Target, a bacterial antibiotic biosynthesis monooxygenase: MAFVRIGQFRALPDTTEQLRAVYEAEAIPAIRAANGNISAVLLQQHQARDTFMAITVWSTAEDAERYDRSGEAAAMVDKIRFAFAGPPSLSTYQAFGIPQQA

Starting antibody Fv, with heavy (HC) and light (LC) chains each numbered sequentially: VH: EVQLVQSGAEVKKPGSSVKVSCKASGGSLSSDPISWVRQAPGQGLEWMGAISIVDGIANYAQKFQGRVTITADESTSTAYMELSSLRSEDTAVYYCARLKILFFVLDYWGQGTLVTVSS VL: NFMLTQPHSVSESPGKTVTISCTRSSGNIGSGSLQWYQQRPGSAPTTVIYEYYWRPSGVPDRFSGSIDSSSNSASLTISGLKTEDEADYYCQSADAKEISLIFGGGTKLTVL

Co-folded model of the target and the binder:
């Protein structure tokens, strides 16, 4: 059963271009290399342009927990901390309806 | 709110072992570990190790490797820290605290357990 | 592993501002997060700053945190000092790869 982690944060003015560049070049490849990762995406809210969501989707809760305990999640926070205008939050979800490849 | 309640004070002889308990309550179980930190009288804070209550995986500070054993009982949401081969310099207050792994912050602390090692 | 160095003690008068430094011996101060704890005598520590900058609910906004990359250090700043701020203060970071927590030696704050 797929498991989803959603990190939400606000970004400082004038950091959004660098944030996107760092996330695409460094964070996404590292997350996608982690065992059990299905996807990794950074969303910017359509209207509140300083509001972002970092969504990662995992094959199992155990895969996501291993990503946390290995320190890999903290290393990703380190890469993008420069952009934070306030504390990030994390929420986690059990996902239904996400296709799994055979 | 998360509450961490520890077992009571202990007086021990050199060479013996002590086992301190830490019961987590007041919130949902999570993947966040329970960490153990000690403080000798008049001294600073010293990290000993941590365990995830959910999966039982522990890690230890190098200084305590081989003398400390950290365990957990998921059914009771209780973590344990056992320190063996006690010496007088192990006299300290032992704290458990929840390690919020995303930030590596100890956001909730137990009340502390005084362990006195004397002949 | 690395060390975190704090001054042994600092003092300042009520209403003034004090800054407590936390210097990392190796590696980047911006790596592995950084927290500040307050400990009053006979009590467990409490968090006053987490993740370099952020105050937990209930911590007054006169407490703030900062980074100075050039000195490889973080600082806790307390403005408008009150006598109840007299306590020991510890910084703490982590080796993210090993989930190893490292504390500074602590700073005794005296409010005269």
């Amino acid at each position: 059963m797929a498991f989803v982690r959603i990190g939400q944060f606000r970004a400082l003015p004038d950091t959004t271009e660098q944030l996107r560049a760092v996330y695409e070049a460094e964070a996404i490849p590292a997350i996608r290399a982690a065992n059990g990762n299905i996807s990794a995406v950074l969303l910017q809210q359509h209207q509140a342009r300083d509001t972002f969501m970092a969504i990662t989707v995992w094959s199992t809760a155990e895969d996501a927990e291993r990503y946390d305990r290995s320190g890999e999640a903290a290393a990703m926070v380190d890469k993008i901390r420069f952009a934070f205008a306030g504390p990030p939050s994390l929420s986690t979800y059990q996902a239904f309806g996400i296709p799994q490849q055979a | 709110e998360v509450q961490l309640v520890q077992s009571g004070a202990e007086v021990k002889k050199p060479g013996s072992s002590v086992k301190v308990s830490c019961k987590a309550s007041g919130g949902s179980l999570s993947s966040d570990p329970i960490s153990w930190v000690r403080q000798a009288p008049g001294q600073g804070l010293e990290w000993m190790g941590a365990i995830s209550i959910v999966d039982g995986i522990a890690n230890y500070a190098q200084k305590f490797q081989g003398r400390v054993t950290i365990t957990a009982d998921e059914s009771t949401s209780t973590a344990y820290m056992e320190l063996s081969s006690l010496r007088s310099e192990d006299t300290a207050v032992y704290y458990c605290a929840r390690l919020k792994i995303l930030f590596f912050v100890l956001d909730y602390w137990g009340q502390g357990t005084l362990v006195t090692v004397s002949s | 592993n690395f060390m975190l160095t704090q001054p042994h003690s600092v003092s300042e008068s009520p209403g003034k501002t004090v800054t407590i430094s936390c210097t990392r011996s190796s590696g980047n101060i911006g790596s592995g997060s950084l927290q500040w704890y307050q400990q009053r005598p006979g009590s467990a520590p409490t968090t006053v700053i987490y993740e370099y900058y952020w105050r937990p609910s209930g911590v007054p906004d006169r407490f703030s945190g900062s980074i100075d990359s050039s000195s490889n250090s973080a600082s806790l700043t307390i403005s408008g000092l009150k006598t109840e701020d007299e306590a020991d203060y510890y910084c703490q970071s982590a080796d993210a790869k090993e989930i190893s927590l490292i504390f500074g030696g602590g700073t005794k704050l005296t409010v005269l």

All structures and outcomes here were predicted by computation, and binding was never measured.

## Trial 1: HC P33L

The HC P33L variant was predicted to bind far more strongly than the starting design and became the template, the design on which further edits were made. The CDR-H1 proline had no steady target contact, whereas leucine rested against target R69. HC S30 also gained hydrogen bonds to target E65 and R69, while LC I99 left R69. Removing the rigid proline may have let the loop settle against this helix.

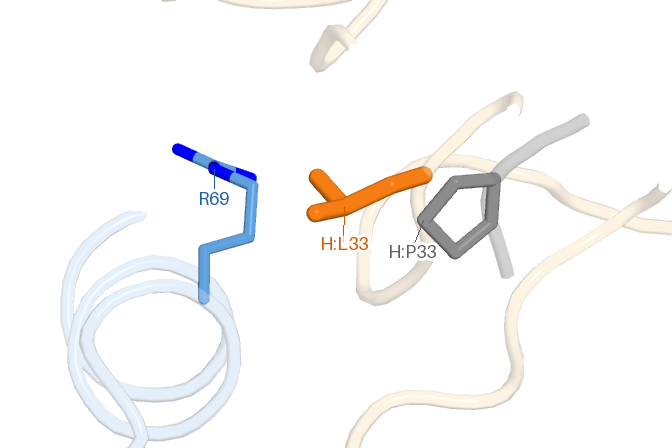
HC P33L beside target R69, with the old side chain in gray, the new one in orange and the target in blue. The close-ups each come from a single predicted structure, whose polar contacts are dashed; a bond that most other predictions lack is treated as absent in the text.

## Trial 2: LC S31G

With LC S31G, binding was likely to be comparable, and the template was kept. Serine and glycine at this CDR-L1 position both only grazed target D78, suggesting that the hydroxyl contributed little.

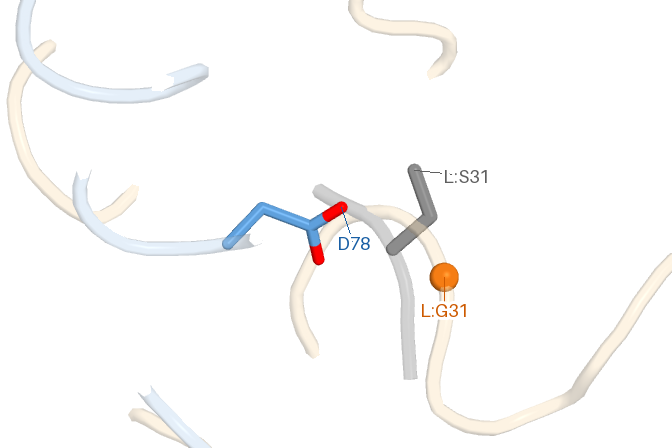
LC S31G beside target D78.

## Trial 3: HC S30G

HC S30G brought neither a gain nor a loss in predicted affinity. Glycine gave up the CDR-H1 serine's hydrogen bonds to target E65 and R69, and HC L102 lost contact with target A73 and V77. New packing, of LC Y50 against target P87 and LC I99 against R69, may have compensated.

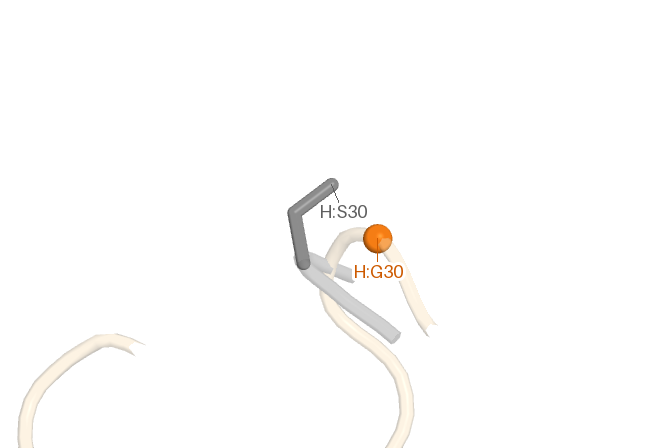
HC S30G, with the old binder overlaid on the new pose and no target residue near enough to draw.

## Trial 4: LC S31D

Once LC S31D was introduced, the antibody was modelled as a weaker binder than the template. Where serine had brushed target D78, aspartate put one negative charge near another. Since glycine had been tolerated here, repulsion was a likelier cause than the missing serine.

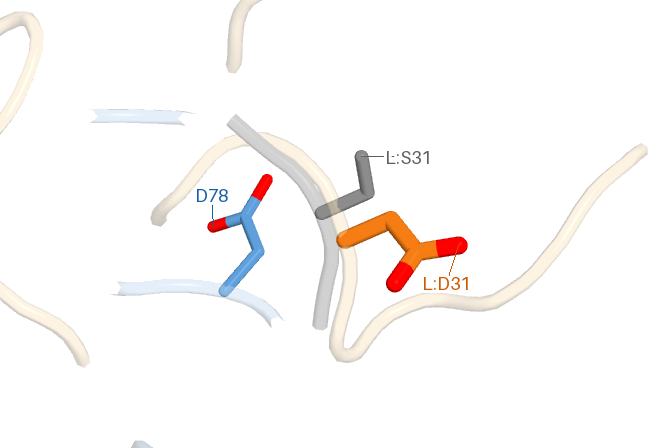
LC S31D with target D78.

## Trial 5: HC S52R

For the HC S52R variant, computed binding was far weaker than the template's. The CDR-H2 serine had scarcely reached target R69. Arginine formed a salt bridge with target E65, but it also brought positive charge close to R69, and HC S30 lost its bonds to both. HC D55 ended up near the similarly charged E65. The new salt bridge apparently could not offset these costs.

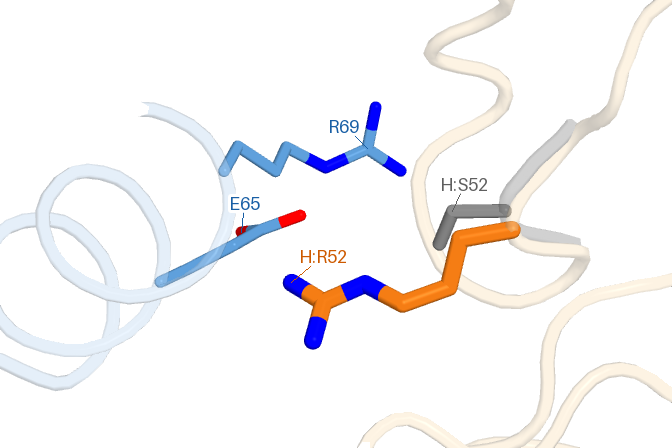
HC S52R with target E65 and R69, the old binder overlaid on the new pose.

## Trial 6: HC L33K

With HC L33K, binding was expected to be comparable, so leucine stayed. Lysine only skimmed target R69, where leucine had packed. This suggested that the earlier gain at this CDR-H1 position owed more to removing proline than to leucine's own contact.

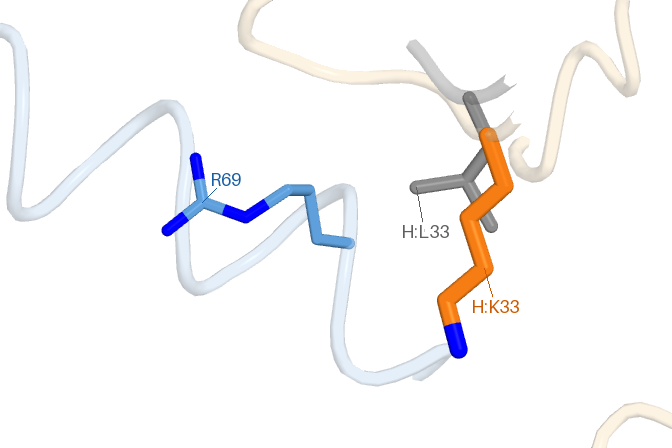
HC L33K beside target R69.

## Trial 7: LC S33D

As a result of LC S33D, much predicted affinity was lost. The CDR-L1 serine had lain at the fringe of target D78 and R81. The variant could not be placed reliably on the target, so no contacts explained the loss, although an acid near D78 may again have been unfavorable.

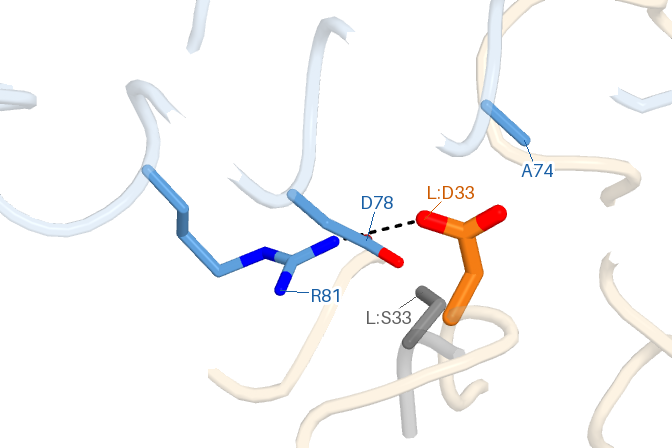
LC S33D with target A74, D78 and R81.

## Trial 8: HC S52Q

HC S52Q made the antibody a weaker binder in the prediction. Reaching further than serine, glutamine lay against target E65 and hydrogen-bonded to R69, but HC S30 again lost its hold on both. Because glutamine is neutral, size alone appeared to be a problem at this CDR-H2 position.

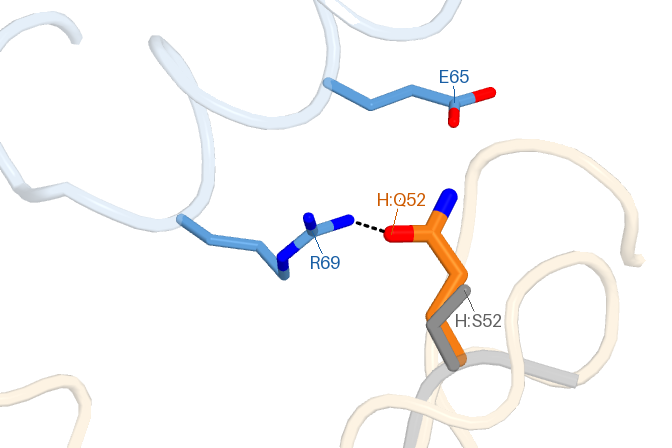
HC S52Q with target E65 and R69, the old binder superposed on the new pose.

## Trial 9: HC S30R

The HC S30R variant showed far stronger computed binding and became the template. Arginine kept the backbone hydrogen bond to target R69 and the packing against target E65, while replacing serine's hydrogen bond to E65 with a salt bridge. Pairing opposite charges from CDR-H1, with no other contacts lost, probably accounted for the gain.

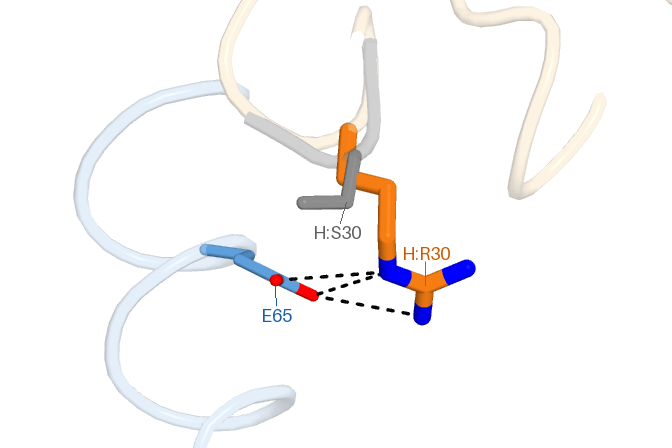
HC S30R beside target E65.

## Trial 10: HC D32Q

With HC D32Q, binding was likely to match that of the new template, which was retained. Both aspartate and glutamine made only glancing contact with target R69, so the charge at this CDR-H1 position seemed to matter little.

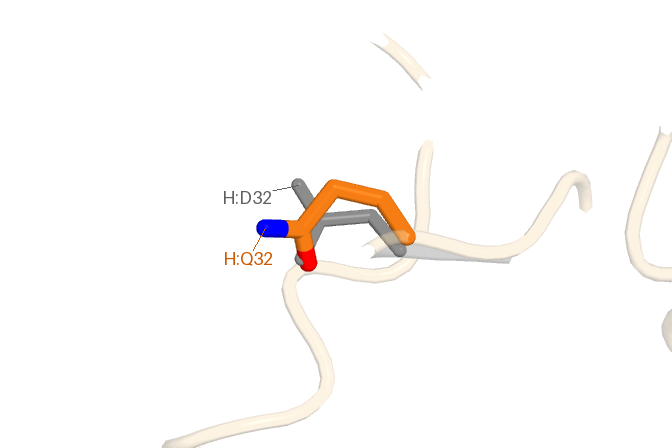
HC D32Q, with no target residue near enough to draw.

## Trial 11: LC S33A

LC S33A left predicted affinity about where it was, and the edit was not kept. Serine had lightly touched target R81, and alanine did the same to D78 and R81. The hydroxyl looked dispensable, which pointed to aspartate's charge or bulk as the trouble in trial 7.

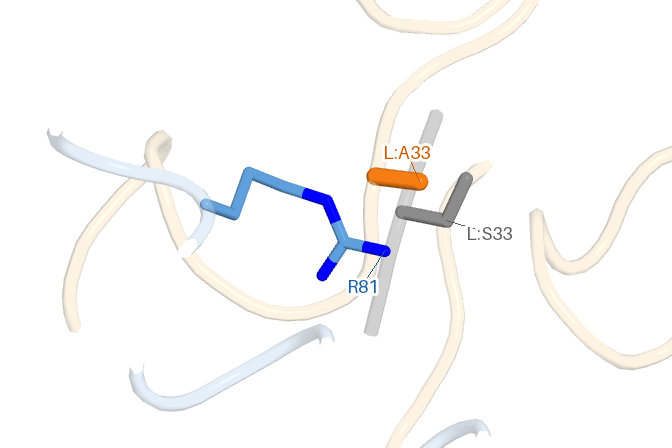
LC S33A beside target R81.

## Trial 12: HC R30I

Once HC R30I was introduced, the antibody was predicted to be a far weaker binder. Isoleucine hardly reached target E65, and both the salt bridge and the backbone bond to target R69 disappeared. The pose shifted, separating HC S31, V54 and L102 from target D68, R69 and A73, respectively. A short, branched, nonpolar side chain seemed unable to replace arginine as an anchor.

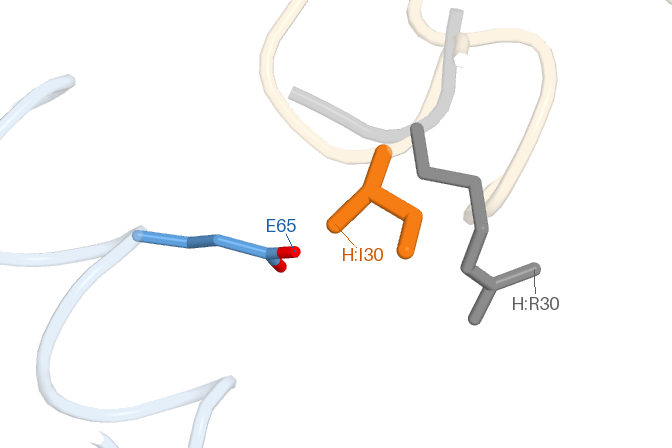
HC R30I with target E65, the old binder overlaid on the new pose.

## Trial 13: LC W54Q

Modelled binding of the LC W54Q variant was weaker than the template's. The CDR-L2 tryptophan had covered target loop residues A85, G86 and P87, whereas glutamine reached only P87. LC A96 gained contact with target D78, but LC G30 lost its backbone bond to target R81 and LC I99 left target S70. A broad ring probably suited this loop of small residues better than a narrow polar side chain.

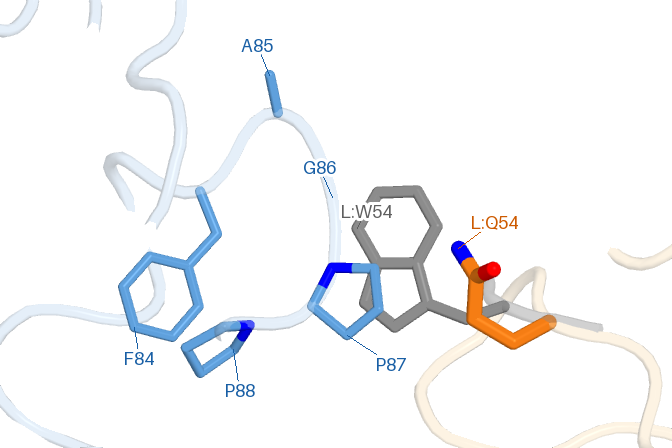
LC W54Q with target F84, A85, G86, P87 and P88.

## Trial 14: HC S52K

With HC S52K, binding was expected to be far poorer. Lysine turned serine's faint contact with target R69 into a close approach of positive charges. The pose moved, and HC R30 lost its interactions with target E65 and R69. All three larger residues at HC 52 had thus cost HC 30 its contacts, and positive charge appeared to add to the penalty.

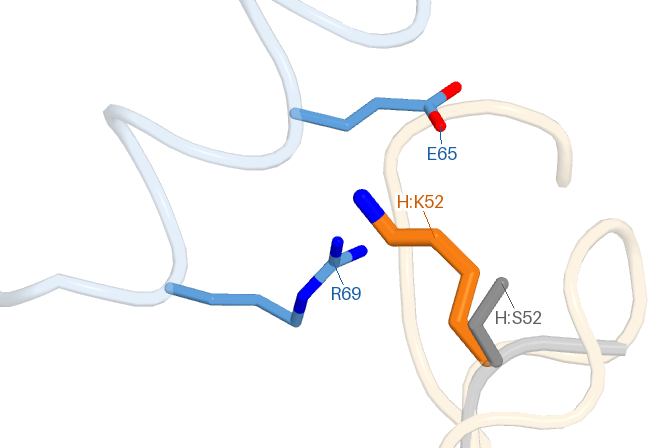
HC S52K with target E65 and R69, the old binder superposed on the new pose.

## Trial 15: HC I101V

As a result of HC I101V, predicted affinity rose, and the variant became the template. The CDR-H3 isoleucine had sat loosely by target D68, R69, G71 and A74, whereas valine nestled against D68 and R69. Being one carbon smaller may have let it fit the helix more closely.

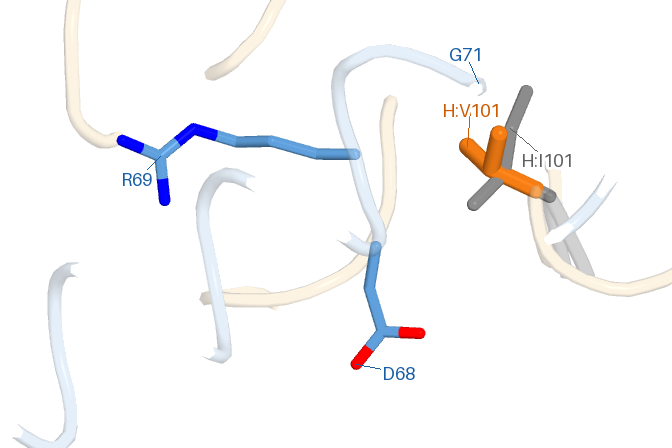
HC I101V with target D68, R69 and G71.

## Trial 16: HC F103W

HC F103W made the modelled antibody neither a tighter nor a weaker binder, and the template stood. Tryptophan kept the CDR-H3 phenylalanine's contact with target P88 and added V77, but neighboring HC L102 lost target L90. The two changes may have cancelled out.

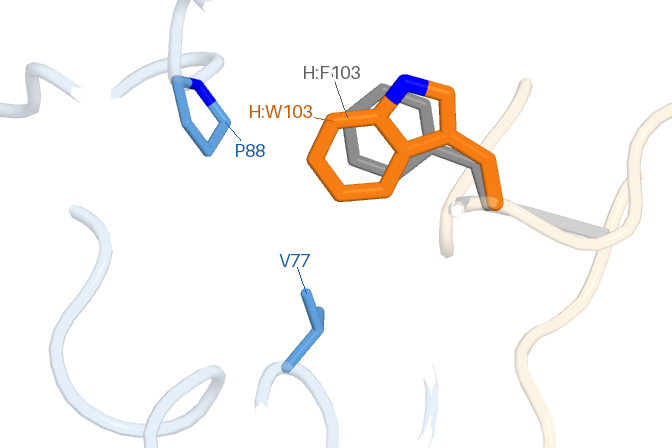
HC F103W with target V77 and P88.

## Best design

The best of the series combined HC P33L, S30R and I101V. It was predicted to bind far more strongly than the start, with a confidently modelled interface.

Its sequence: VH: EVQLVQSGAEVKKPGSSVKVSCKASGGSLRSDLISWVRQAPGQGLEWMGAISIVDGIANYAQKFQGRVTITADESTSTAYMELSSLRSEDTAVYYCARLKVLFFVLDYWGQGTLVTVSS VL: NFMLTQPHSVSESPGKTVTISCTRSSGNIGSGSLQWYQQRPGSAPTTVIYEYYWRPSGVPDRFSGSIDSSSNSASLTISGLKTEDEADYYCQSADAKEISLIFGGGTKLTVL

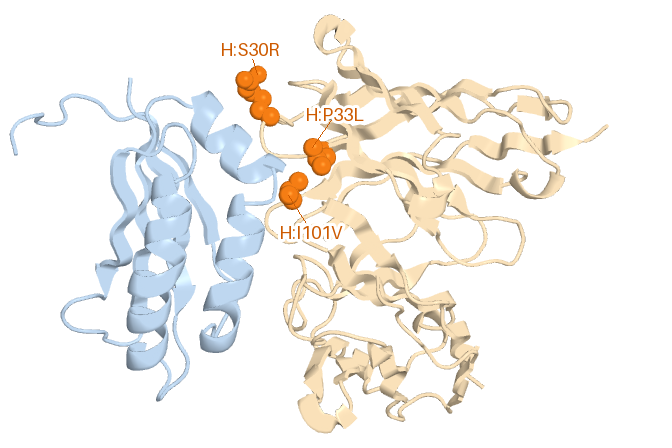
The final complex, with the target in pale blue, the binder in pale orange and side chains that differ from the start as orange spheres.

## What the predictions favored

Along the target's helical E65, D68 and R69, the predictions favored arginine at HC 30 to pair with E65, leucine or lysine over proline at HC 33, a small serine at HC 52 and a compact valine at HC 101. HC S31, V54 and D55 also held this patch, the last through a salt bridge to R69, but were never varied.

Hydrophobic HC L102, F103 and F104 covered target A73, A74, V77, P88 and L90, and either phenylalanine or tryptophan served at HC 103. Tryptophan was preferred to glutamine at LC 54, over target G86 and P87. The unedited LC G30, G32, E51 and Y52 engaged target D78 and R81 through backbone hydrogen bonds, a salt bridge and packing, while small neutral residues suited LC 31 and 33.

The predictions disfavored aspartate at those two positions near target D78, isoleucine in place of HC R30, and long side chains at HC 52, especially positive ones beside target R69.